# Minibinder mutations against a Planctomycetota EVE domain-containing protein

The target was an EVE domain-containing protein from Planctomycetota.

Target sequence: MAGKKHWLFKQEPGCYAWGQLLAEGSTWWDGVANALACKHLLAIRPDDCIFFYHTGKEKAVVGEMRAIRGPQVPPGGPADARPTVQVAPVCPLPRPVTLTEIKADPLLAGWDLVRLPRLSVLPVSLQQWQRVWELAKTDV

Starting binder sequence: QRATPDELAAARELARLGRFNFEAALEYNGGDARAVVRFYRNAFERRARFGEPPTPEAQRLFERVLQ

Backbone model:
């Protein structure tokens, strides 16, 4: 089987929080204008795994979601609208994994989350994905 | 008096119409059914921008509850 790819999406929780995604059941991900983030969006495929990251004061990975549709121009939108993906929640992390922990971890320090703080859609290697989950399962 | 039976019923019906998670929405909104109805109006508005407008039934429920 071809391996699923892994990604991370950032969102300000005051704008759209993990709890809102849980309550809504799915959403089309919007607000992505940065060229590199848009390029990453176009590489996502249904069933790819995505971390939900809260920016602002929290600065933490809080949940896992899954791509369920797209990338596509949203139905009924302008003909020149940019493609995006629809996502659905899978589960919360057992605890948030903070940016502070991530920066201190030698397996995660080279990740674009650390190196490119303004990038809101970025890839996650399988090793990085597994390490974040390991951190989420341990006490701080 | 945070939730009347009519407000709760409307919020549950909106959850069915929109395929939302009612229990999560109620928890997110502090158990306030009117706040859930407002929350779902905003969710439907966002979906409408992506080609998924509310059904007439959902629209009537918003108008009834939110005045």
């Amino acid at each position: 089987m071809a391996g699923k790819k892994h990604w991370l999406f950032k969102q300000e929780p005051g704008c759209y929080a993990w709890g809102q995604l849980l309550a809504e059941g799915s959403t089309w991900w919007d607000g992505v204008a940065n060229a590199l983030a848009c390029k990453h969006l176009l590489a996502i495929r249904p069933d790819d795994c995505i971390f939900f990251y809260h920016t602002g004061k929290e600065k933490a990975v809080v949940g896992e979601m899954r791509a369920i549709r797209g990338p596509q121009v949203p139905p009924g939108g302008p003909a020149d609208a940019r493609p995006t993906v629809q996502v659905a929640p899978v589960c919360p992390l057992p605890r948030p994994v903070t940016l502070t922990e991530i920066k201190a971890d030698p397996l995660l320090a080279g990740w674009d989350l650390v190196r490119l703080p303004r990038l809101s859609v970025l890839p996650v290697s399988l090793q990085q994905w597994q390490r974040v989950w390991e951190l989420a399962k341990t006490d701080v | 008096q945070r939730a009347t039976p009519d407000e709760l019923a409307a919020a549950r019906e909106l959850a069915r119409l929109g395929r939302f998670n009612f229990e999560a929405a109620l928890e997110y909104n502090g158990g306030d059914a009117r706040a859930v109805v407002r929350f779902y109006r905003n969710a439907f508005e966002r979906r409408a921008r992506f080609g998924e407008p509310p059904t007439p039934e959902a629209q009537r429920l918003f108008e009834r509850v939110l005045q």

All structures and binding outcomes here came from computational prediction, and none was measured.

## Arg12Ala + Asn21Asp + Phe50Arg

The starting binder served as the parent sequence. Its Arg12 had no steady target contact, Asn21 lay against target Ala23 with a hydrogen bond between their backbones, and Phe50 rested on target Trp28, Asp30 and Pro74. Mutating all three was predicted to impair binding, and the design was set aside. It gave no reliable bound pose, and the loss could not be assigned to any one mutation.

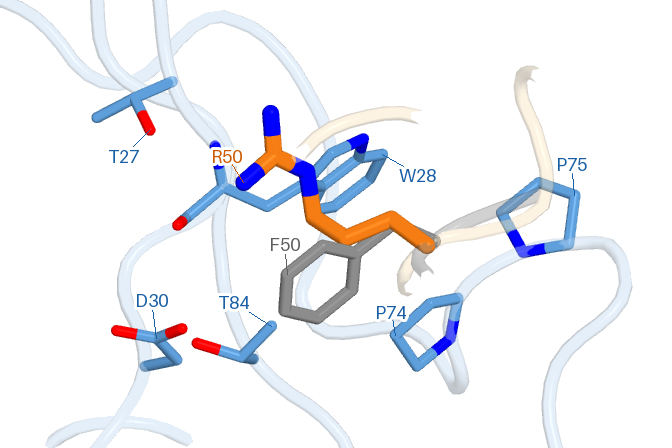
Phe50Arg is overlaid on the parent pose, with the old side chain gray, the new one orange, and target residues including Trp28, Asp30 and Pro74 blue. Only one of the repeated predictions is pictured each time, with dashes for its possible hydrogen bonds; the discussion ignores those that don't recur across predictions.

## Phe20Lys + Phe39Thr + Glu52Val

Binder Phe20 had touched target Glu24, while Phe39 covered target Gln20, Ala23 and Glu24. Glu52 had formed a hydrogen bond to target Trp28 and a salt bridge with target Arg69. The design was far inferior by the score and was dropped. Its placement was uncertain, but removing two rings from the same target helix may have left too little surface buried.

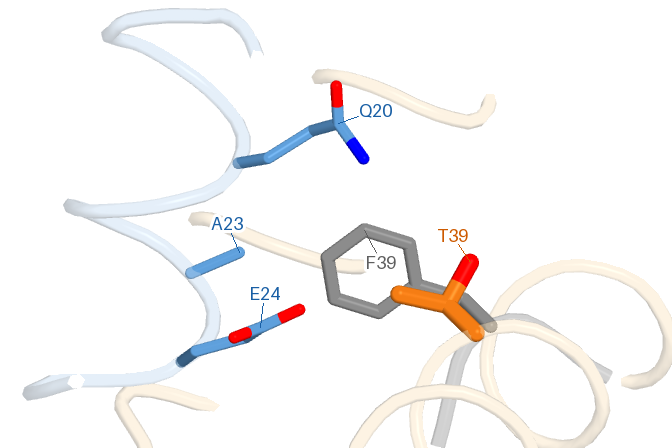
Phe39Thr is overlaid on the parent pose beside target Gln20, Ala23 and Glu24.

## Asn21Glu + Ala25Ile + Tyr28Thr

In the parent sequence, Asn21 contacted target Ala23, Ala25 grazed the same residue, and Tyr28 lay across target Gly19 and Gln20, hydrogen bonding to the latter. The mutations were predicted to diminish binding sharply and were not kept. No dependable pose emerged. Isoleucine may have crowded the target helix, or threonine may have been too short to reach it.

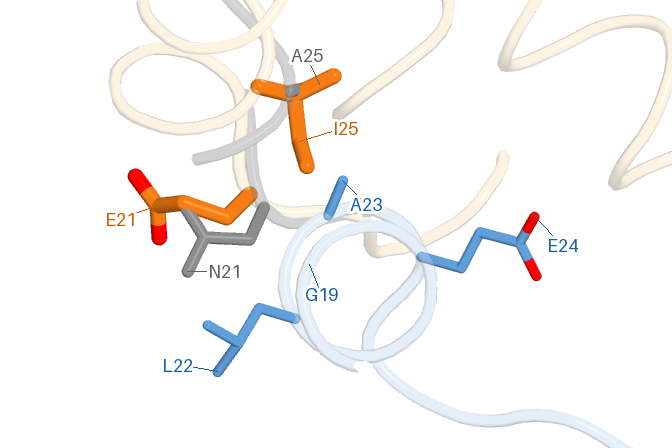
Asn21Glu and Ala25Ile are overlaid on the parent pose near target Leu22, Ala23 and Glu24.

## Phe50Leu

This design changed only Phe50, the residue of binder helix 3 that rested on target Trp28, Asp30 and Pro74. It was inferior by the score, so phenylalanine stayed. The new contacts could not be established. Since leucine is also nonpolar, hydrophobicity alone seemed insufficient here, and the flat ring may have fitted the parent pose better.

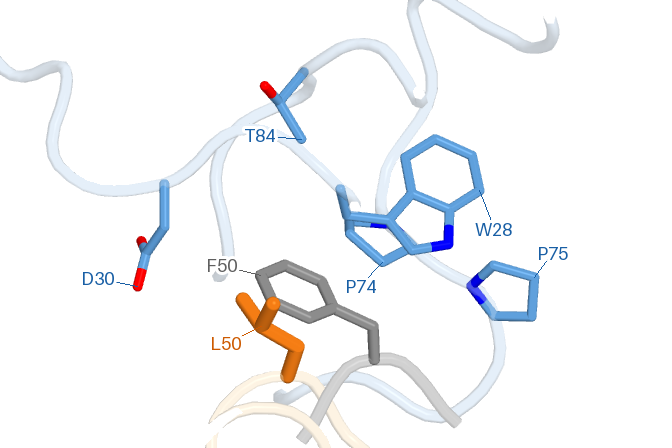
Phe50Leu is shown with target Trp28, Asp30 and Pro74.

## Ala43Ser

Ala43, in binder helix 3, had sat against target Glu24. Replacing it with serine was predicted to boost binding greatly, and this design became the parent sequence.

Ser43 kept the packing against Glu24 and added a hydrogen bond to it. Serine is only a hydroxyl larger than alanine, so it probably gave the acidic target residue a polar partner without crowding the interface.

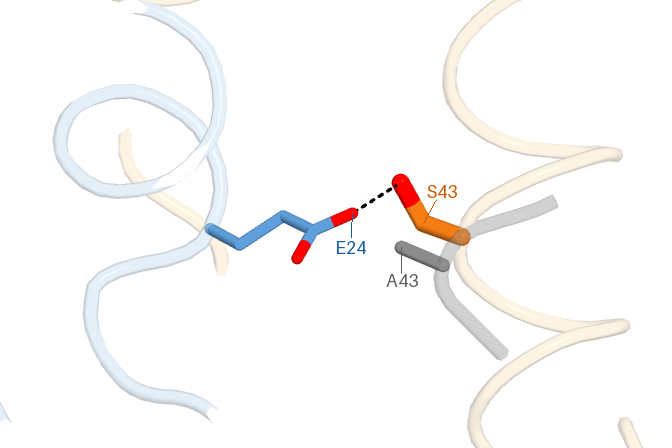
Ala43Ser is shown with target Glu24.

## Tyr28His + Arg46Leu + Gly51Arg

Binder Tyr28 had covered target Gly19 and Gln20, Arg46 had leaned on target Tyr16 while pairing with Glu24, and Gly51 had skimmed the target from Pro75 to Gly77. The combination was predicted to impair binding severely and was discarded. The complex could not be modelled with confidence. Leucine cannot form the Arg46 salt bridge, which was one plausible cost among the three changes.

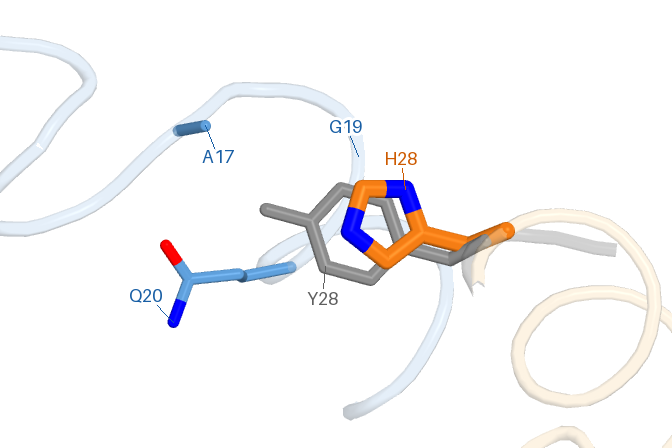
Tyr28His is overlaid on the parent pose near target Ala17, Gly19 and Gln20.

## Phe50His

Histidine replaced the binder ring that lay on target Trp28, Asp30 and Pro74. This was predicted to diminish binding, and the parent sequence stood.

His50 touched the same three residues and added a hydrogen bond to Asp30, so the contacts alone did not explain the loss. Possibly the new bond did not repay the cost of shielding a more polar ring from water.

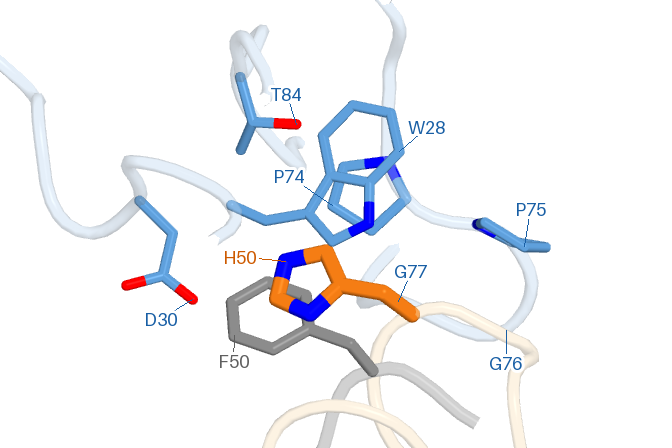
Phe50His is shown with target Trp28, Asp30 and Pro74.

## Ser43Lys

Binder Ser43 had been nestled against target Glu24 and hydrogen bonded to it. With lysine there, the design was far inferior by the score, and serine was retained. No trustworthy pose was obtained. Although lysine complements glutamate in charge, it was probably too long for a site that had accommodated alanine and serine.

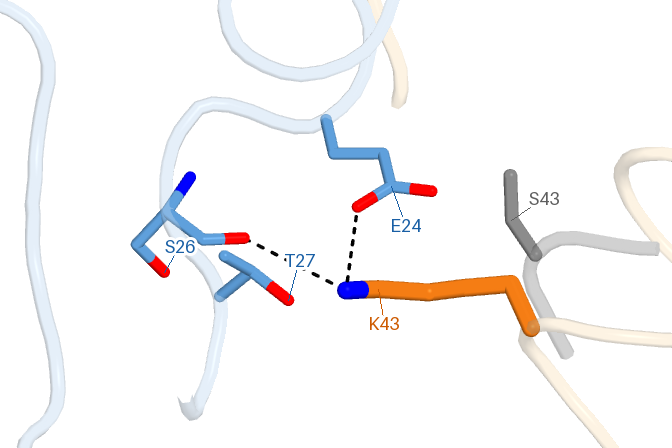
Ser43Lys is shown with target Glu24, Ser26 and Thr27.

## Phe20Tyr + Asn21Leu + Arg46Val

The binder loop residues Phe20 and Asn21 had touched target Glu24 and Ala23, respectively, and Arg46 had engaged target Tyr16 and Glu24. These mutations were predicted to diminish binding greatly and were left behind. The binder's position was unresolved. Valine lacks both the reach and the charge of arginine, though the loop changes may also have contributed.

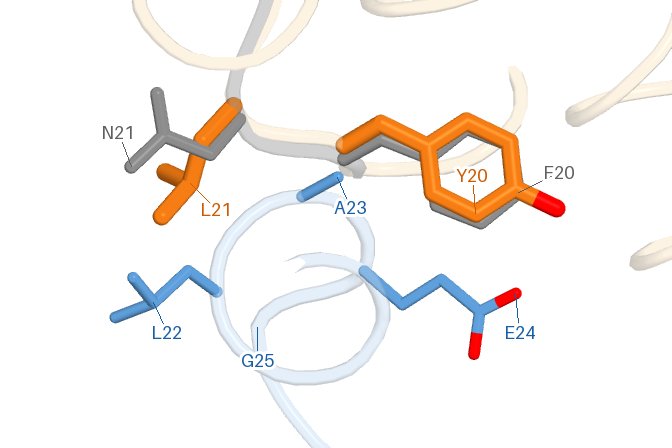
Asn21Leu and Phe20Tyr are overlaid on the parent pose beside target Ala23 and Glu24.

## Phe20Tyr + Phe39Leu + Gly51Ala

In the parent sequence, Phe20 met target Glu24, Phe39 spanned target Gln20, Ala23 and Glu24, and Gly51 lightly brushed target Pro75 to Gly77. By the score this design was markedly inferior, and it was not carried forward. Without a reliable pose, altered packing on the target helix could not be distinguished from the loss of a flexible loop glycine.

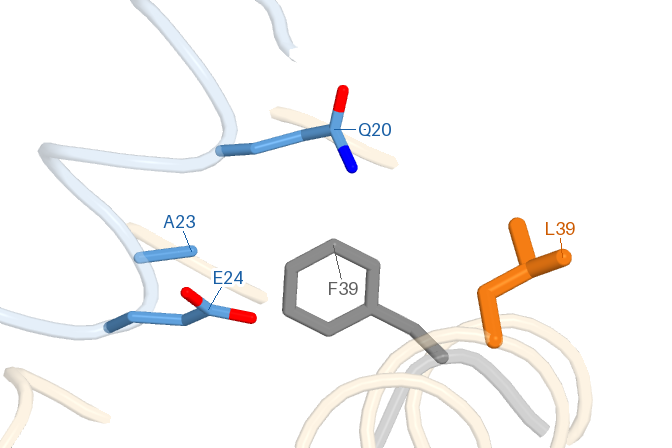
Phe39Leu is overlaid on the parent pose with target Gln20, Ala23 and Glu24.

## Phe20Leu + Arg49Thr + Phe50Tyr

Binder Phe20 had contacted target Glu24, Arg49 had formed a salt bridge with target Asp30, and Phe50 had covered target Trp28, Asp30 and Pro74. The set was predicted to impair binding heavily and was rejected. Its contacts remained uncertain. Removing a positive charge near Asp30 may have mattered, but that mutation was not tested alone.

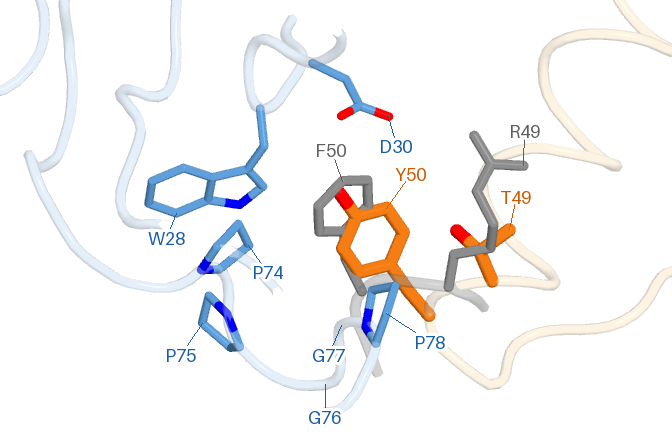
Phe50Tyr and Arg49Thr are shown with target Trp28, Asp30 and Pro74.

## Ser43Thr + Arg46Lys + Arg47Glu

All three binder residues had faced target Glu24. Ser43 hydrogen bonded to it, Arg46 formed a salt bridge with it while touching target Tyr16, and Arg47 just reached it. The design was far inferior by the score, leaving the parent sequence unchanged. No clear binding arrangement emerged. Glu47 may have repelled the target glutamate, and even the two conservative changes could have disturbed the geometry of the polar contacts.

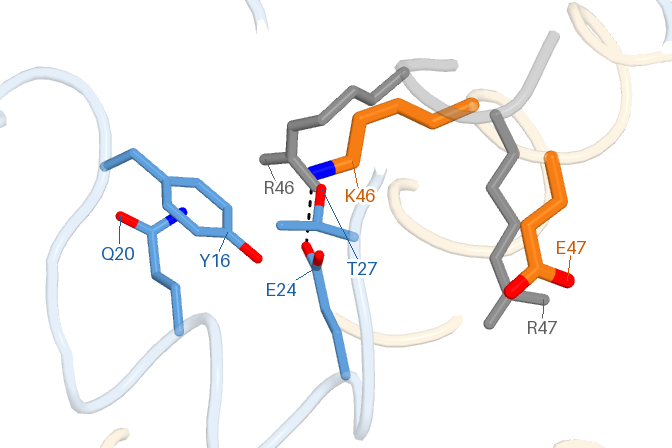
Arg46Lys and Arg47Glu are shown with target Tyr16, Gln20, Glu24 and Thr27.

## Tyr28Lys + Phe39Ala + Phe50Tyr

Binder Tyr28 and Phe39 had together covered target Gly19, Gln20, Ala23 and Glu24, while Phe50 lay on target Trp28, Asp30 and Pro74. Changing the three was predicted to diminish binding steeply, and none of the mutations was adopted. The binder could not be placed reliably. Losing two large rings probably removed much of its packing against the target helix.

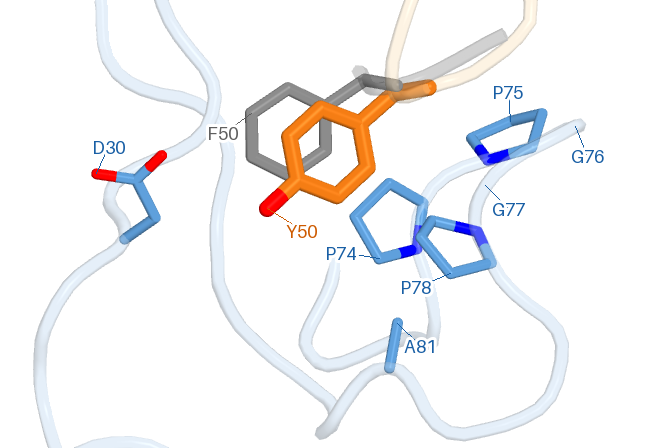
Phe50Tyr is shown with target Asp30, Pro74 and Pro75.

## Asp6Glu + Phe20Met + Asn42Thr

Of these binder residues, only Phe20 had a steady target contact, with Glu24. Asp6 lay in helix 1 and Asn42 in helix 3. The design was superior by the score and became the parent sequence, with Ser43 retained.

Met20 still lay against target Glu24, and neither Glu6 nor Thr42 made a lasting contact. Elsewhere, binder Tyr40 gained a hydrogen bond to the backbone of target Ala23. Flexible methionine may have let the binder settle differently against the helix, although its effect was not isolated.

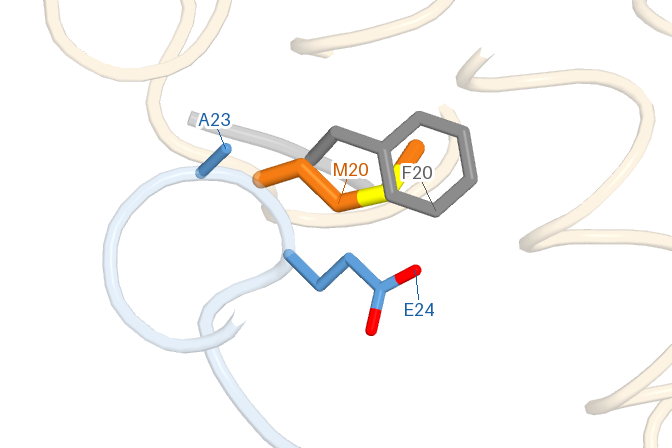
Phe20Met is shown with target Ala23 and Glu24.

## Phe39Met + Tyr40Phe + Phe50Arg

These mutations all fell in binder helix 3. Phe39 had covered target Gln20, Ala23 and Glu24, Tyr40 had hydrogen bonded to the backbone of target Ala23, and Phe50 had rested on target Trp28 and Pro74. Together they were predicted to improve binding, and all three entered the parent sequence.

The pose shifted. Met39 lay on target Gly19 and Gln20, Phe40 only grazed target Ala23, and Arg50 formed a salt bridge with target Asp30. Binder Met20 and Asn21 gained packing against Ala23, and binder Tyr28 reached target Trp18 but lost its hydrogen bond to Gln20. Binder Ala24 and Ala25 lost their contacts with target Leu22 and Ala23.

The new charge pair and repacking may have outweighed those losses. Phe50Arg had also appeared in the first design, which was inferior, so either its value depended on context or the accompanying mutations decided the outcomes.

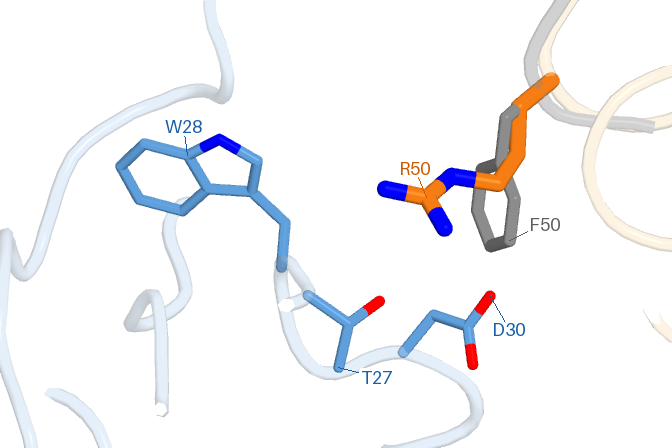
Phe50Arg is shown with target Thr27, Trp28 and Asp30, with the earlier binder overlaid on the new pose.

## Arg46Met

In the shifted pose, binder Arg46 lay on target Tyr16, formed salt bridges with target Glu24 and Asp30, and hydrogen bonded to target Thr27 and the backbone of Trp28. Methionine was predicted to impair binding severely, so arginine stayed.

Met46 kept the Tyr16 contact but none of the polar ones, while binder Ala24 regained contact with target Leu22. Methionine resembles the nonpolar stem of arginine, so this single mutation suggested that the charged, hydrogen-bonding tip supplied much of the position's value.

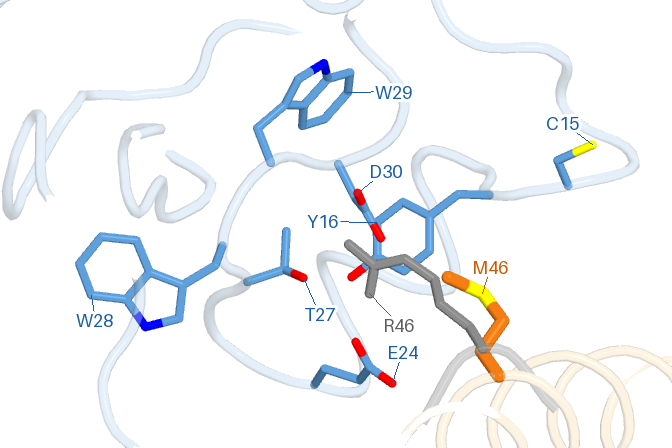
Arg46Met is shown with target Tyr16, Glu24, Thr27, Trp28 and Asp30.

## Tyr28Gln

Tyr28, in binder helix 2, had lain against target Trp18 and Gly19. The glutamine design was far inferior by the score and was not kept.

Gln28 touched target Gly19 and Leu22 but no longer Trp18. Elsewhere, the backbone of binder Met39 gained a hydrogen bond to target Gln20, and Ser43 regained its packing and hydrogen bond with target Glu24. Binder Thr42 lost contact with target Cys15, and Arg47 lost a salt bridge with Glu24. The broad ring probably covered the surface around the target glycine better and helped to orient the rest of the interface.

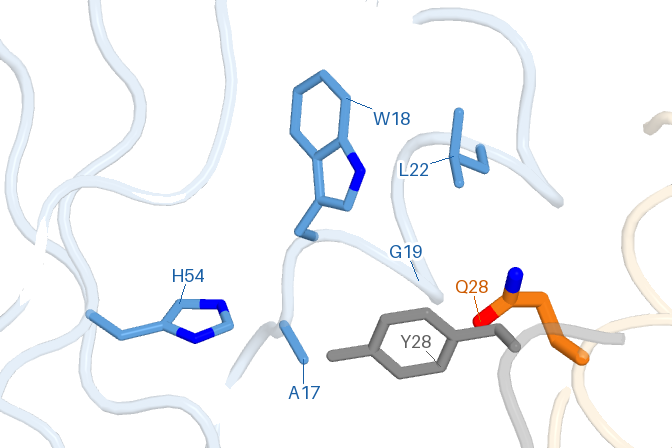
Tyr28Gln is shown with target Trp18, Gly19 and Leu22.

## Asp6Glu + Phe20Met + Phe39Met + Tyr40Phe + Asn42Thr + Ala43Ser + Phe50Arg

The best design overall carried these seven mutations. It was far superior to the starting binder by the score, and its interface was modelled with confidence.

Final binder sequence: QRATPEELAAARELARLGRMNFEAALEYNGGDARAVVRMFRTSFERRARRGEPPTPEAQRLFERVLQ

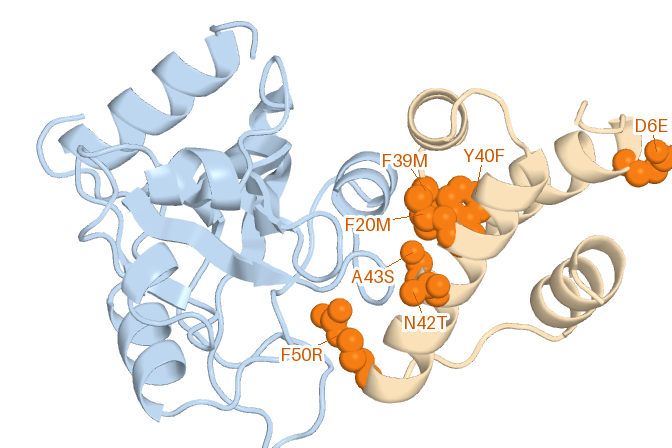
The final complex is shown with the target pale blue, the binder pale orange, and side chains that differ from the start as orange spheres.

The predictions favored positive charge on binder helix 3, facing target Glu24 and Asp30. Arg46 had the clearest support, pairing with both acids and hydrogen bonding to target Thr27 and the Trp28 backbone. Arg47 and Arg50 added salt bridges, though neither was tested alone. Position 43 favored small, polar serine, whose hydrogen bond went first to target Glu24 and, in the final pose, to Gln20.

Along the target helix from Trp18 to Glu24, the predictions favored an aromatic ring at binder position 28. Methionines at 20 and 39 supplied further packing, although both arrived with other mutations. Binder Asn21 made a backbone hydrogen bond with target Ala23, and Thr42 touched target Cys15.

The predictions argued most directly against removing the charged tip of Arg46, exchanging the Tyr28 ring for glutamine, or placing a long lysine at 43. Leucine and histidine at 50 were also disfavored relative to phenylalanine, and weaker evidence counted against an acidic residue facing target Glu24.